Mutations in a nanobody modelled against Morchella acyl-CoA binding protein

The target was an acyl-CoA binding protein from the fungus Morchella, possibly one domain of a longer chain. The site comprised several helices and their adjoining loops.

Target sequence: MTSAEFDAAVTAVNSFKKMPSQDDALLFYAYFKTAKFGKPTDGRPGLFDMKGRYKYDAWAKAADELSPEEAQKKYIELYESKKADYEN

Starting nanobody: EVQLAESGGGLVEPGGSLRLSCAASGRVTSNNPMGWGRQAPGKQRELVATIDRDGSTAYVDSVKGRFTISRDNAKNTVYLQMNSLKPEDTAVYYCNALVNVGSGDFSDSWGQGTQVTVSS

Structure prediction before any mutation:
């Protein structure tokens, strides 16, 4: 179960007017996946699924470091620290 | 914006070498996974070499031992060193980067391509 604060942050991030940086976008993704699903259950994608491997590696790293509850907090913290850069 | 500019293609004899360069700019940095693809006449474009942001590389079997991908972060440039070239390597070679496209998604961005022709 995710918190109302997390859910609101996700909605706000999906509504950003400016494109987040490559690193911020990947962190938002990884924290979101960890918060919602915990650790990845499938194996690492094949060598030439470059998008799949990129996303999997970030998710797996976050899930090794954070519980789902901690990932929700990390997502919210990232949003709050970055919203001025991207919201308008 | 995303800008990928390839150079270094040309005509070369079998057994020869070429070095391709891809100057990246805009939102593409050393934090983006990058690679090289190629499209031979009548074939689909295929990735042949990749480099992750941590410097890890991968190659298709047909070019292993002959091609080397590398990155110069200071110049924001990715290279493909192609040795022991074969006629089968003839293709348009494209630089590739995986870039954020918003809403938690990422997509391949491709350059304009540079022609490599291996012929006697």
């Amino acid at each position: 179960m995710t918190s109302a604060e997390f859910d609101a942050a996700v909605t706000a991030v999906n509504s950003f007017k400016k494109m987040p940086s490559q690193d911020d976008a990947l962190l938002f993704y990884a924290y979101f996946k960890t918060a919602k699903f915990g650790k990845p259950t499938d194996g690492r994608p094949g060598l030439f699924d470059m998008k799949g491997r990129y996303k999997y590696d970030a998710w797996a790293k976050a899930a090794d470091e954070l519980s789902p509850e901690e990932a929700q907090k990390k997502y919210i913290e990232l949003y709050e620290s970055k919203k001025a850069d991207y919201e308008n | 914006e995303v800008q990928l500019a390839e150079s270094g293609g040309g005509l070369v004899e079998p057994g020869g070498s070429l070095r391709l360069s891809c100057a990246a700019s805009g939102r593409v940095t050393s934090n983006n996974p990058m690679g090289w693809g190629r499209q031979a006449p009548g074939k689909q474009r295929e990735l042949v070499a990749t480099i992750d942001r941590d410097g890890s590389t991968a190659y298709v079997d047909s070019v292993k031992g002959r091609f080397t991908i590398s990155r110069d972060n200071a110049k924001n440039t990715v290279y493909l060193q192609m040795n022991s070239l074969k006629p089968e390597d003839t293709a348009v070679y494209y630089c590739n980067a995986l870039v954020n496209v918003g809403s938690g998604d990422f997509s391949d961005s491709w350059g304009q391509g540079t022609q490599v022709t291996v012929s006697s």

Residues were numbered sequentially along each chain, without an antibody numbering scheme. All structures and effects were computed, and none was confirmed by experiment. Each candidate carried mutations in the nanobody and was compared with the working design, the best up to that point.

The first candidate changed methionine 34 to leucine in CDR1 and alanine 58 to tryptophan in CDR2. Met34 had grazed target Met50, and Ala58 had rested on target Leu47. The pair was predicted to be severely damaging, leaving no reliable binding pose. Tryptophan may have been too bulky, but the mutations were not separated.

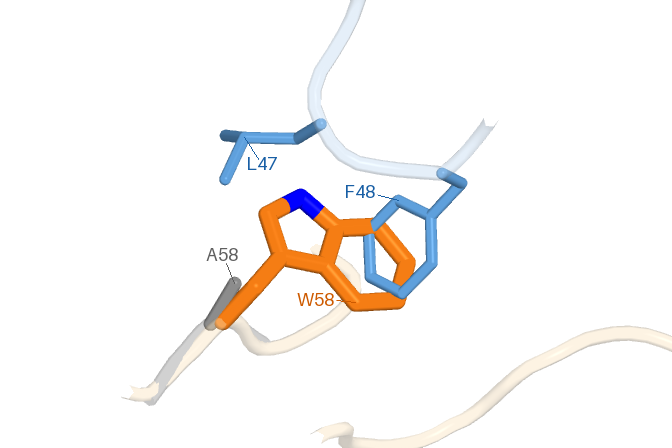
Alanine 58 to tryptophan near target Leu47 and Phe48, overlaid on the earlier pose, with the old side chain gray, the new one orange and target residues blue. Dashes in these pictures mark polar contacts in a single prediction; only those that persist from model to model count as bonds in the text.

Aspartate 52 to methionine (CDR2) was combined with asparagine 100 to leucine (CDR3). Asp52 had lain near the like-charged target Asp57, while Asn100 had touched target Met19 and Ala25 and hydrogen-bonded to the target's Pro20 backbone. Predicted binding was essentially unchanged, and the starting design was kept. Met52 met target Arg53 and Tyr54, and Leu100 traded the Pro20 bond for packing, so gains and losses may have cancelled.

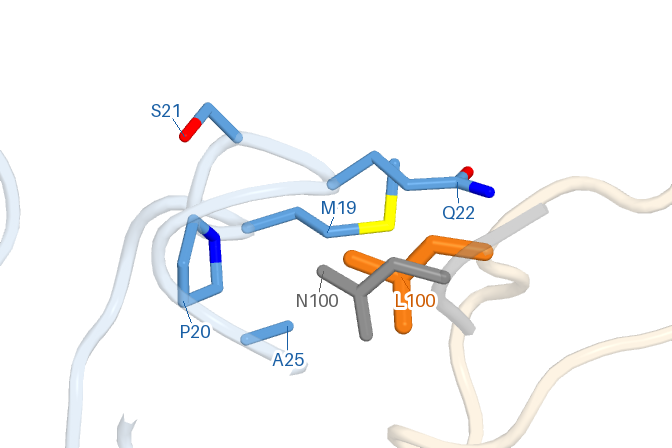
Asparagine 100 to leucine beside target Met19, Pro20 and Ala25.

Proline 33 to isoleucine altered a CDR1 residue lying against target Met50 and Tyr54. The candidate ranked far worse and could not be placed with confidence. Proline's compact ring may have both fitted this surface and held the loop in shape.

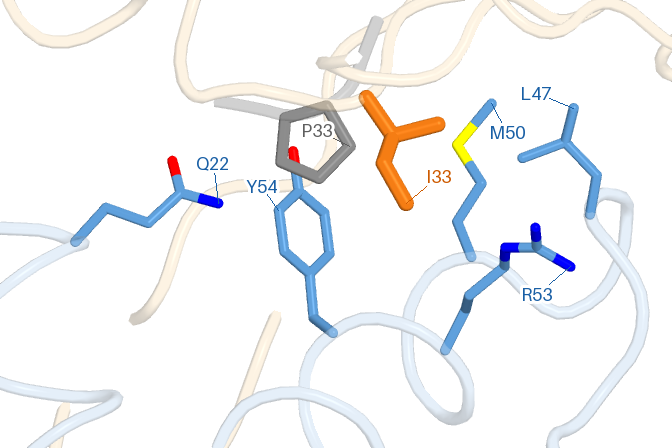
Proline 33 to isoleucine near target Met50 and Tyr54.

Asparagine 32 to serine shortened a CDR1 side chain that both hydrogen-bonded to and pressed against target Gln22. This was expected to hurt. Serine kept the bond but lost the packing, suggesting that asparagine's extra size mattered.

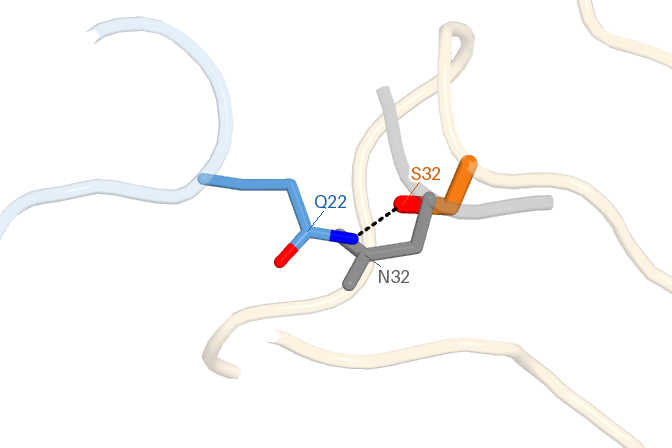
Asparagine 32 to serine beside target Gln22.

Proline 33 to valine placed a smaller branched residue at the contact with target Met50 and Tyr54. Predicted binding was sharply reduced, with no dependable pose. Since valine is close to proline in size, the ring itself probably mattered.

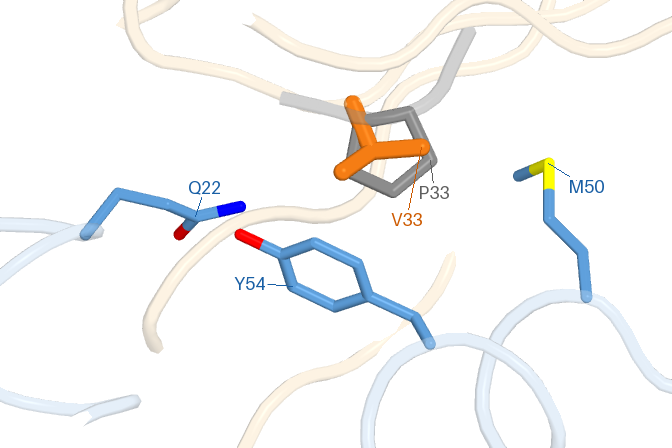
Proline 33 to valine near target Gln22, Met50 and Tyr54.

In CDR3, serine 103 to proline replaced a residue that only brushed target Asn14. The mutation was predicted to be advantageous and entered the working design. Pro103 settled on target Val13 and Pro20, and binder Gly104 gained a backbone hydrogen bond with target Ala25, although binder Asp105 lost its salt bridge to target Lys51. Proline probably suited the nonpolar patch and stiffened the loop.

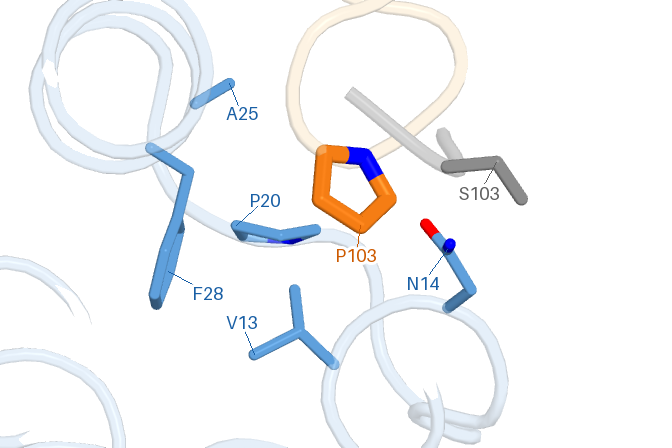
Serine 103 to proline near target Val13, Asn14 and Pro20, with the old binder overlaid on the new pose.

Valine 99 to glycine removed a CDR3 side chain in marginal contact with target Gln22. The candidate ranked much worse. Glycine remained marginal and new polar contacts appeared elsewhere, so the contacts did not explain the loss. Valine may have supported the loop's conformation.

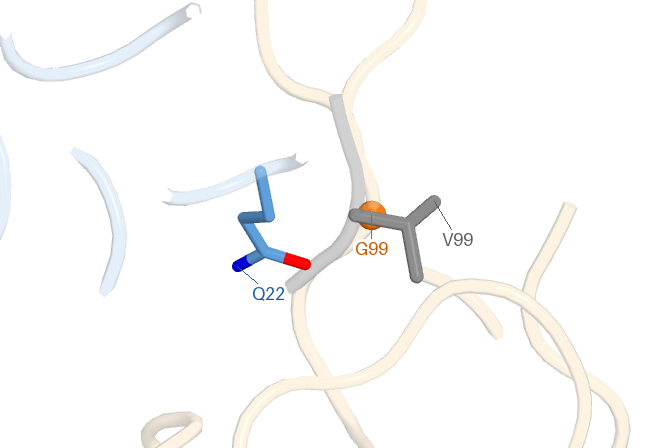
Valine 99 to glycine beside target Gln22.

Asparagine 100 to isoleucine changed the residue that touched target Met19, Pro20 and Ala25 and bonded through its backbone to Gln22. This was expected to hurt considerably. Ile100 shifted toward target Leu26 and Tyr54, binder Leu98 lost its backbone bond to Gln22, and binder Arg53 lost its salt bridge to target Asp23. Because leucine had been accommodated, branching next to the backbone was a plausible cause.

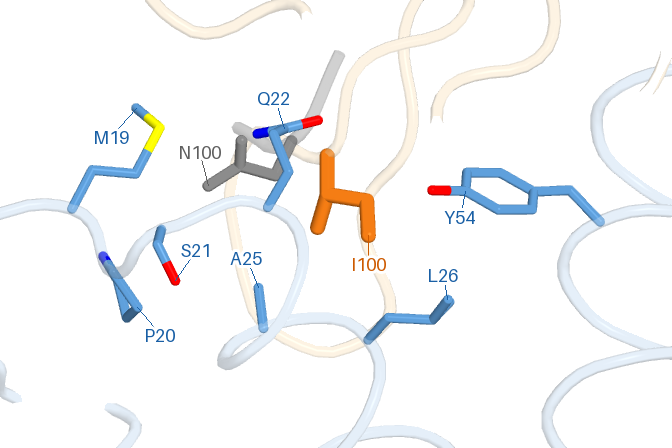
Asparagine 100 to isoleucine among target Met19, Gln22, Ala25, Leu26 and Tyr54.

Another candidate combined arginine 53 to leucine in CDR2 with leucine 98 to isoleucine, asparagine 100 to aspartate and glycine 102 to proline in CDR3. On the target, Arg53 had paired with Asp23, Leu98 had contacted Gln22, Lys51 and Tyr54, and Asn100 and, lightly, Gly102 had touched Met19 and Ala25. The set was predicted to be highly damaging, and no credible pose emerged. Losing the salt bridge or distorting CDR3 could each have contributed.

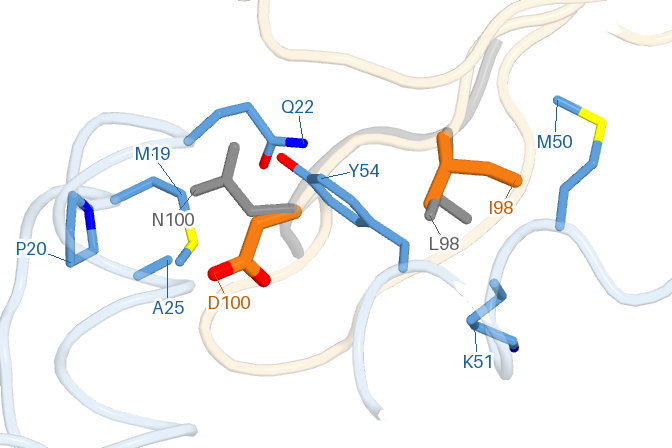
Asparagine 100 to aspartate and leucine 98 to isoleucine near target Met19, Gln22, Lys51 and Tyr54.

Serine 56 to glutamate introduced a charge at a CDR2 position with no persistent target contact. Predicted binding was improved, and the mutation was carried forward. Glu56 formed a salt bridge with target Arg44, probably because the longer, acidic side chain could reach this basic edge of the site.

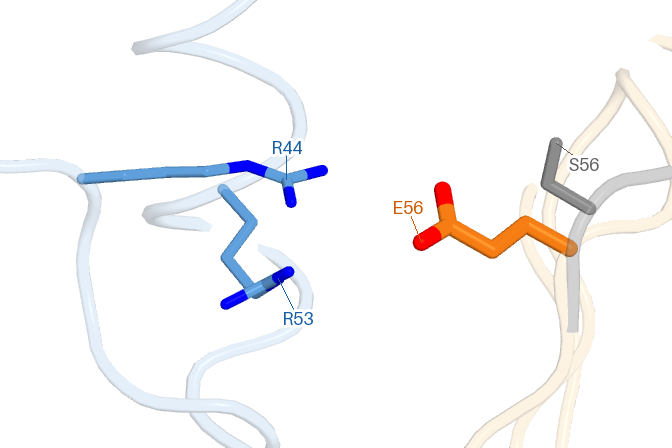
Serine 56 to glutamate near target Arg44 and Arg53.

Proline 33 to tryptophan put a large aromatic group where proline had met target Met50 and Tyr54. It ranked far worse and yielded no trustworthy pose. Like isoleucine and valine, tryptophan probably could not reproduce proline's fit or backbone constraint.

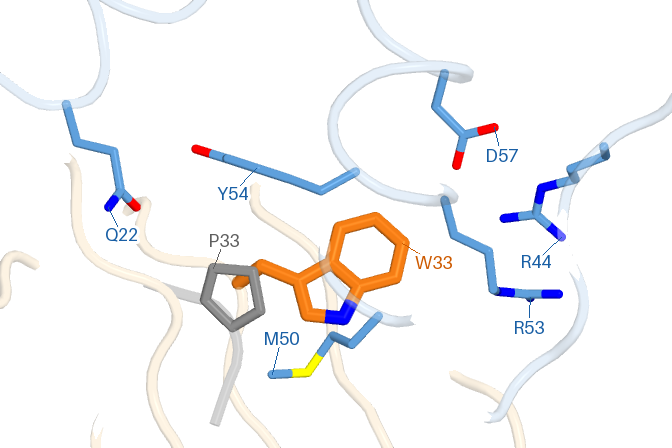
Proline 33 to tryptophan near target Met50, Arg53 and Tyr54.

Asparagine 31 to histidine (CDR1) was paired with glycine 104 to methionine (CDR3). Asn31 had hydrogen-bonded to target Asp23, and Gly104 to the backbone of target Ala25. The pair was expected to help and joined the working design. His31 kept the Asp23 bond and added packing, while Met104 reached target Phe28, Tyr29, Phe32 and Tyr75. Flexible, nonpolar methionine suits such an aromatic pocket, although neither mutation was tested alone.

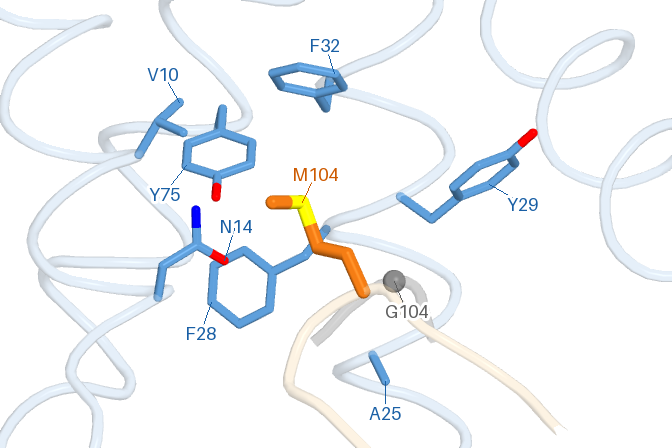
Glycine 104 to methionine among target Phe28, Tyr29, Phe32 and Tyr75.

Alanine 58 to glycine removed the methyl group resting on target Leu47. It was predicted to be tolerated, and the working design stayed as it was. Gly58 only skimmed target Leu47 and Phe48, implying that the methyl contact contributed little.

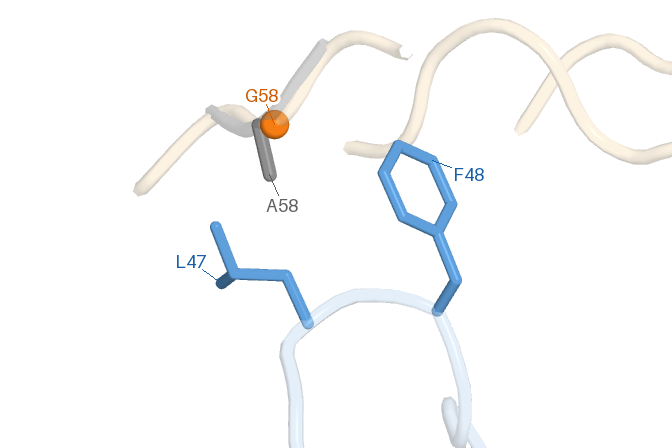
Alanine 58 to glycine beside target Leu47 and Phe48.

A further candidate combined aspartate 52 to tyrosine, alanine 58 to glycine, asparagine 100 to alanine and, in CDR3, aspartate 108 to leucine. Asp52 had by then no stable contact; on the target, Ala58 had touched Leu47, Asn100 had engaged Met19, Pro20, Gln22 and Ala25, and Asp108 had grazed Met50. The candidate ranked better and became the working design. Tyr52 lay against target Leu47, Met50 and Arg53 and hydrogen-bonded to the Leu47 backbone. Leu108 also covered Met50, Gly58 made little contact, and Ala100 retained only its backbone bond to Gln22. Replacing acidic residues with larger, less polar ones around Met50 may have helped, but credit could not be assigned.

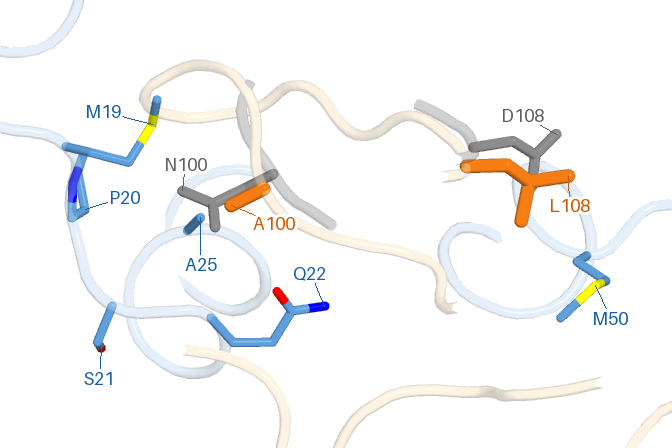
Asparagine 100 to alanine and aspartate 108 to leucine, with target Met19, Gln22, Ala25 and Met50.

Leucine 108 to asparagine made a residue touching target Met50 polar. Predicted binding was about the same, and leucine was retained. Asn108 hardly reached Met50, but binder Leu98 gained that contact and may have compensated.

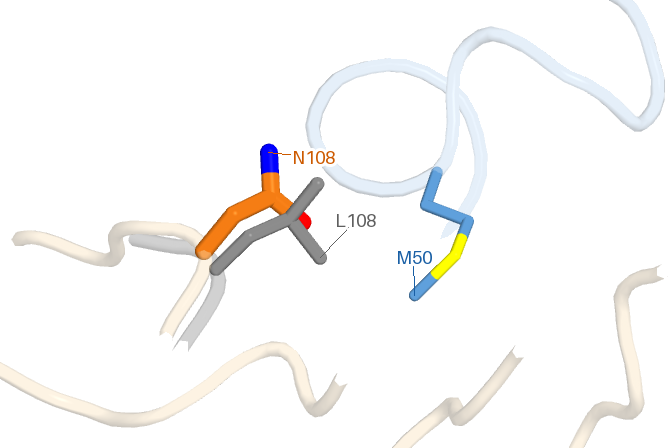
Leucine 108 to asparagine beside target Met50.

Alanine 100 to glutamine was tested with methionine 104 to leucine. Ala100 had bonded through its backbone to target Gln22, and Met104 had occupied the aromatic pocket. The pair was predicted to be strongly damaging. Gln100 gained contacts with target Met19 and Pro20, but Leu104 packed only on target Ala25, and binder Pro103 left target Val13 and Pro20. Either leucine's shorter, branched shape or glutamine's bulk could have displaced the loop tip.

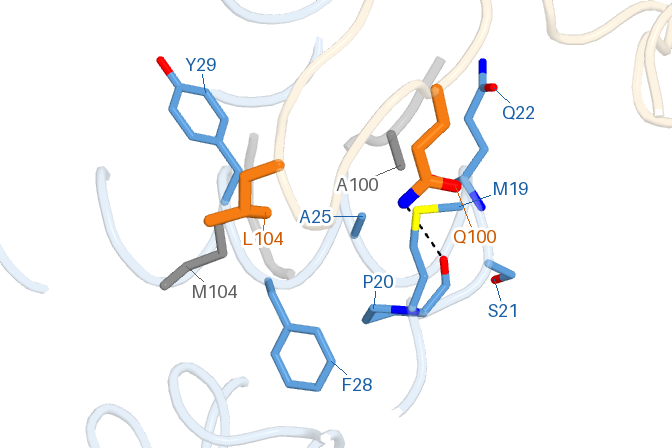
Methionine 104 to leucine and alanine 100 to glutamine near target Met19, Ala25, Phe28 and Tyr29.

Tyrosine 52 to phenylalanine removed the hydroxyl from a residue that hydrogen-bonded to the target's Leu47 backbone and contacted Leu47, Met50 and Arg53. The candidate ranked about level, so tyrosine stayed. Phe52 preserved the packing without the bond, suggesting that the hydroxyl was dispensable.

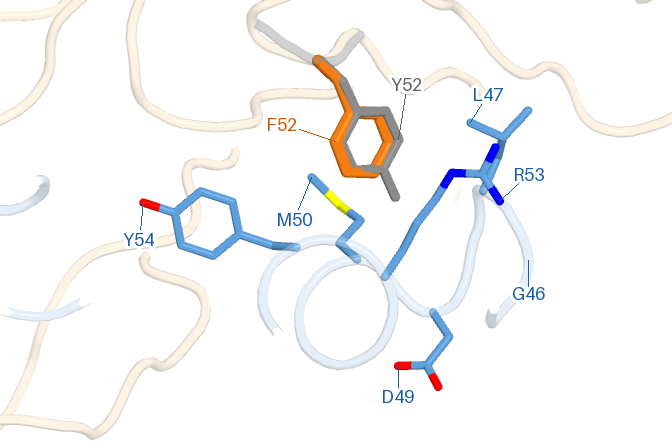
Tyrosine 52 to phenylalanine among target Leu47, Met50 and Arg53.

The best design overall carried His31, Tyr52, Glu56, Gly58, Ala100, Pro103, Met104 and Leu108. It ranked far better than the start, and its interface was modelled with confidence.

Final nanobody: EVQLAESGGGLVEPGGSLRLSCAASGRVTSHNPMGWGRQAPGKQRELVATIYRDGETGYVDSVKGRFTISRDNAKNTVYLQMNSLKPEDTAVYYCNALVAVGPMDFSLSWGQGTQVTVSS

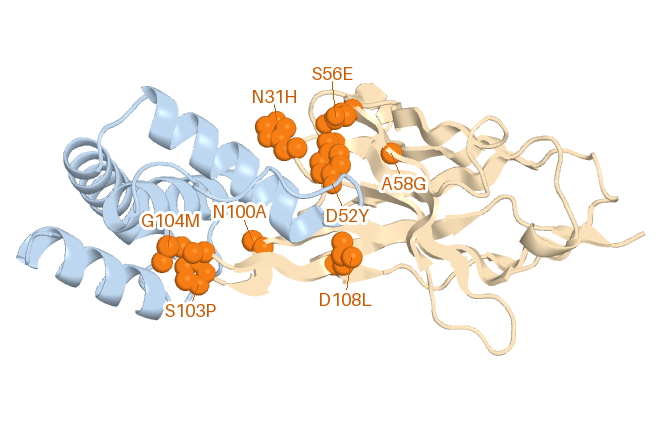
The final complex, with the target pale blue, the binder pale orange and side chains differing from the start as orange spheres.

The predictions favored nonpolar contact from CDR3: proline at 103 on target Val13 and Pro20, methionine at 104 in the aromatic pocket, and the original Leu98 and Phe106 against target Tyr54. Near the target loop bearing Leu47, they favored an aromatic ring at 52, with or without a hydroxyl, and glutamate at 56, which finally paired with target Arg44 and Arg53. Binder framework residues Leu47 and Val60 covered target Phe48. Polar contacts completed the interface, with binder His31 on target Asp23, binder Asp105 on target Lys51, and binder Asn32 and the backbone at 98 and 100 on target Gln22.

Position 58 accepted alanine or glycine, and position 108 leucine or asparagine. The predictions argued against replacing Pro33, shortening Asn32 to serine, and placing glycine at 99 or isoleucine at 100. Tryptophan at 58 and leucine at 104 were also suspect, although each was tested only alongside another mutation.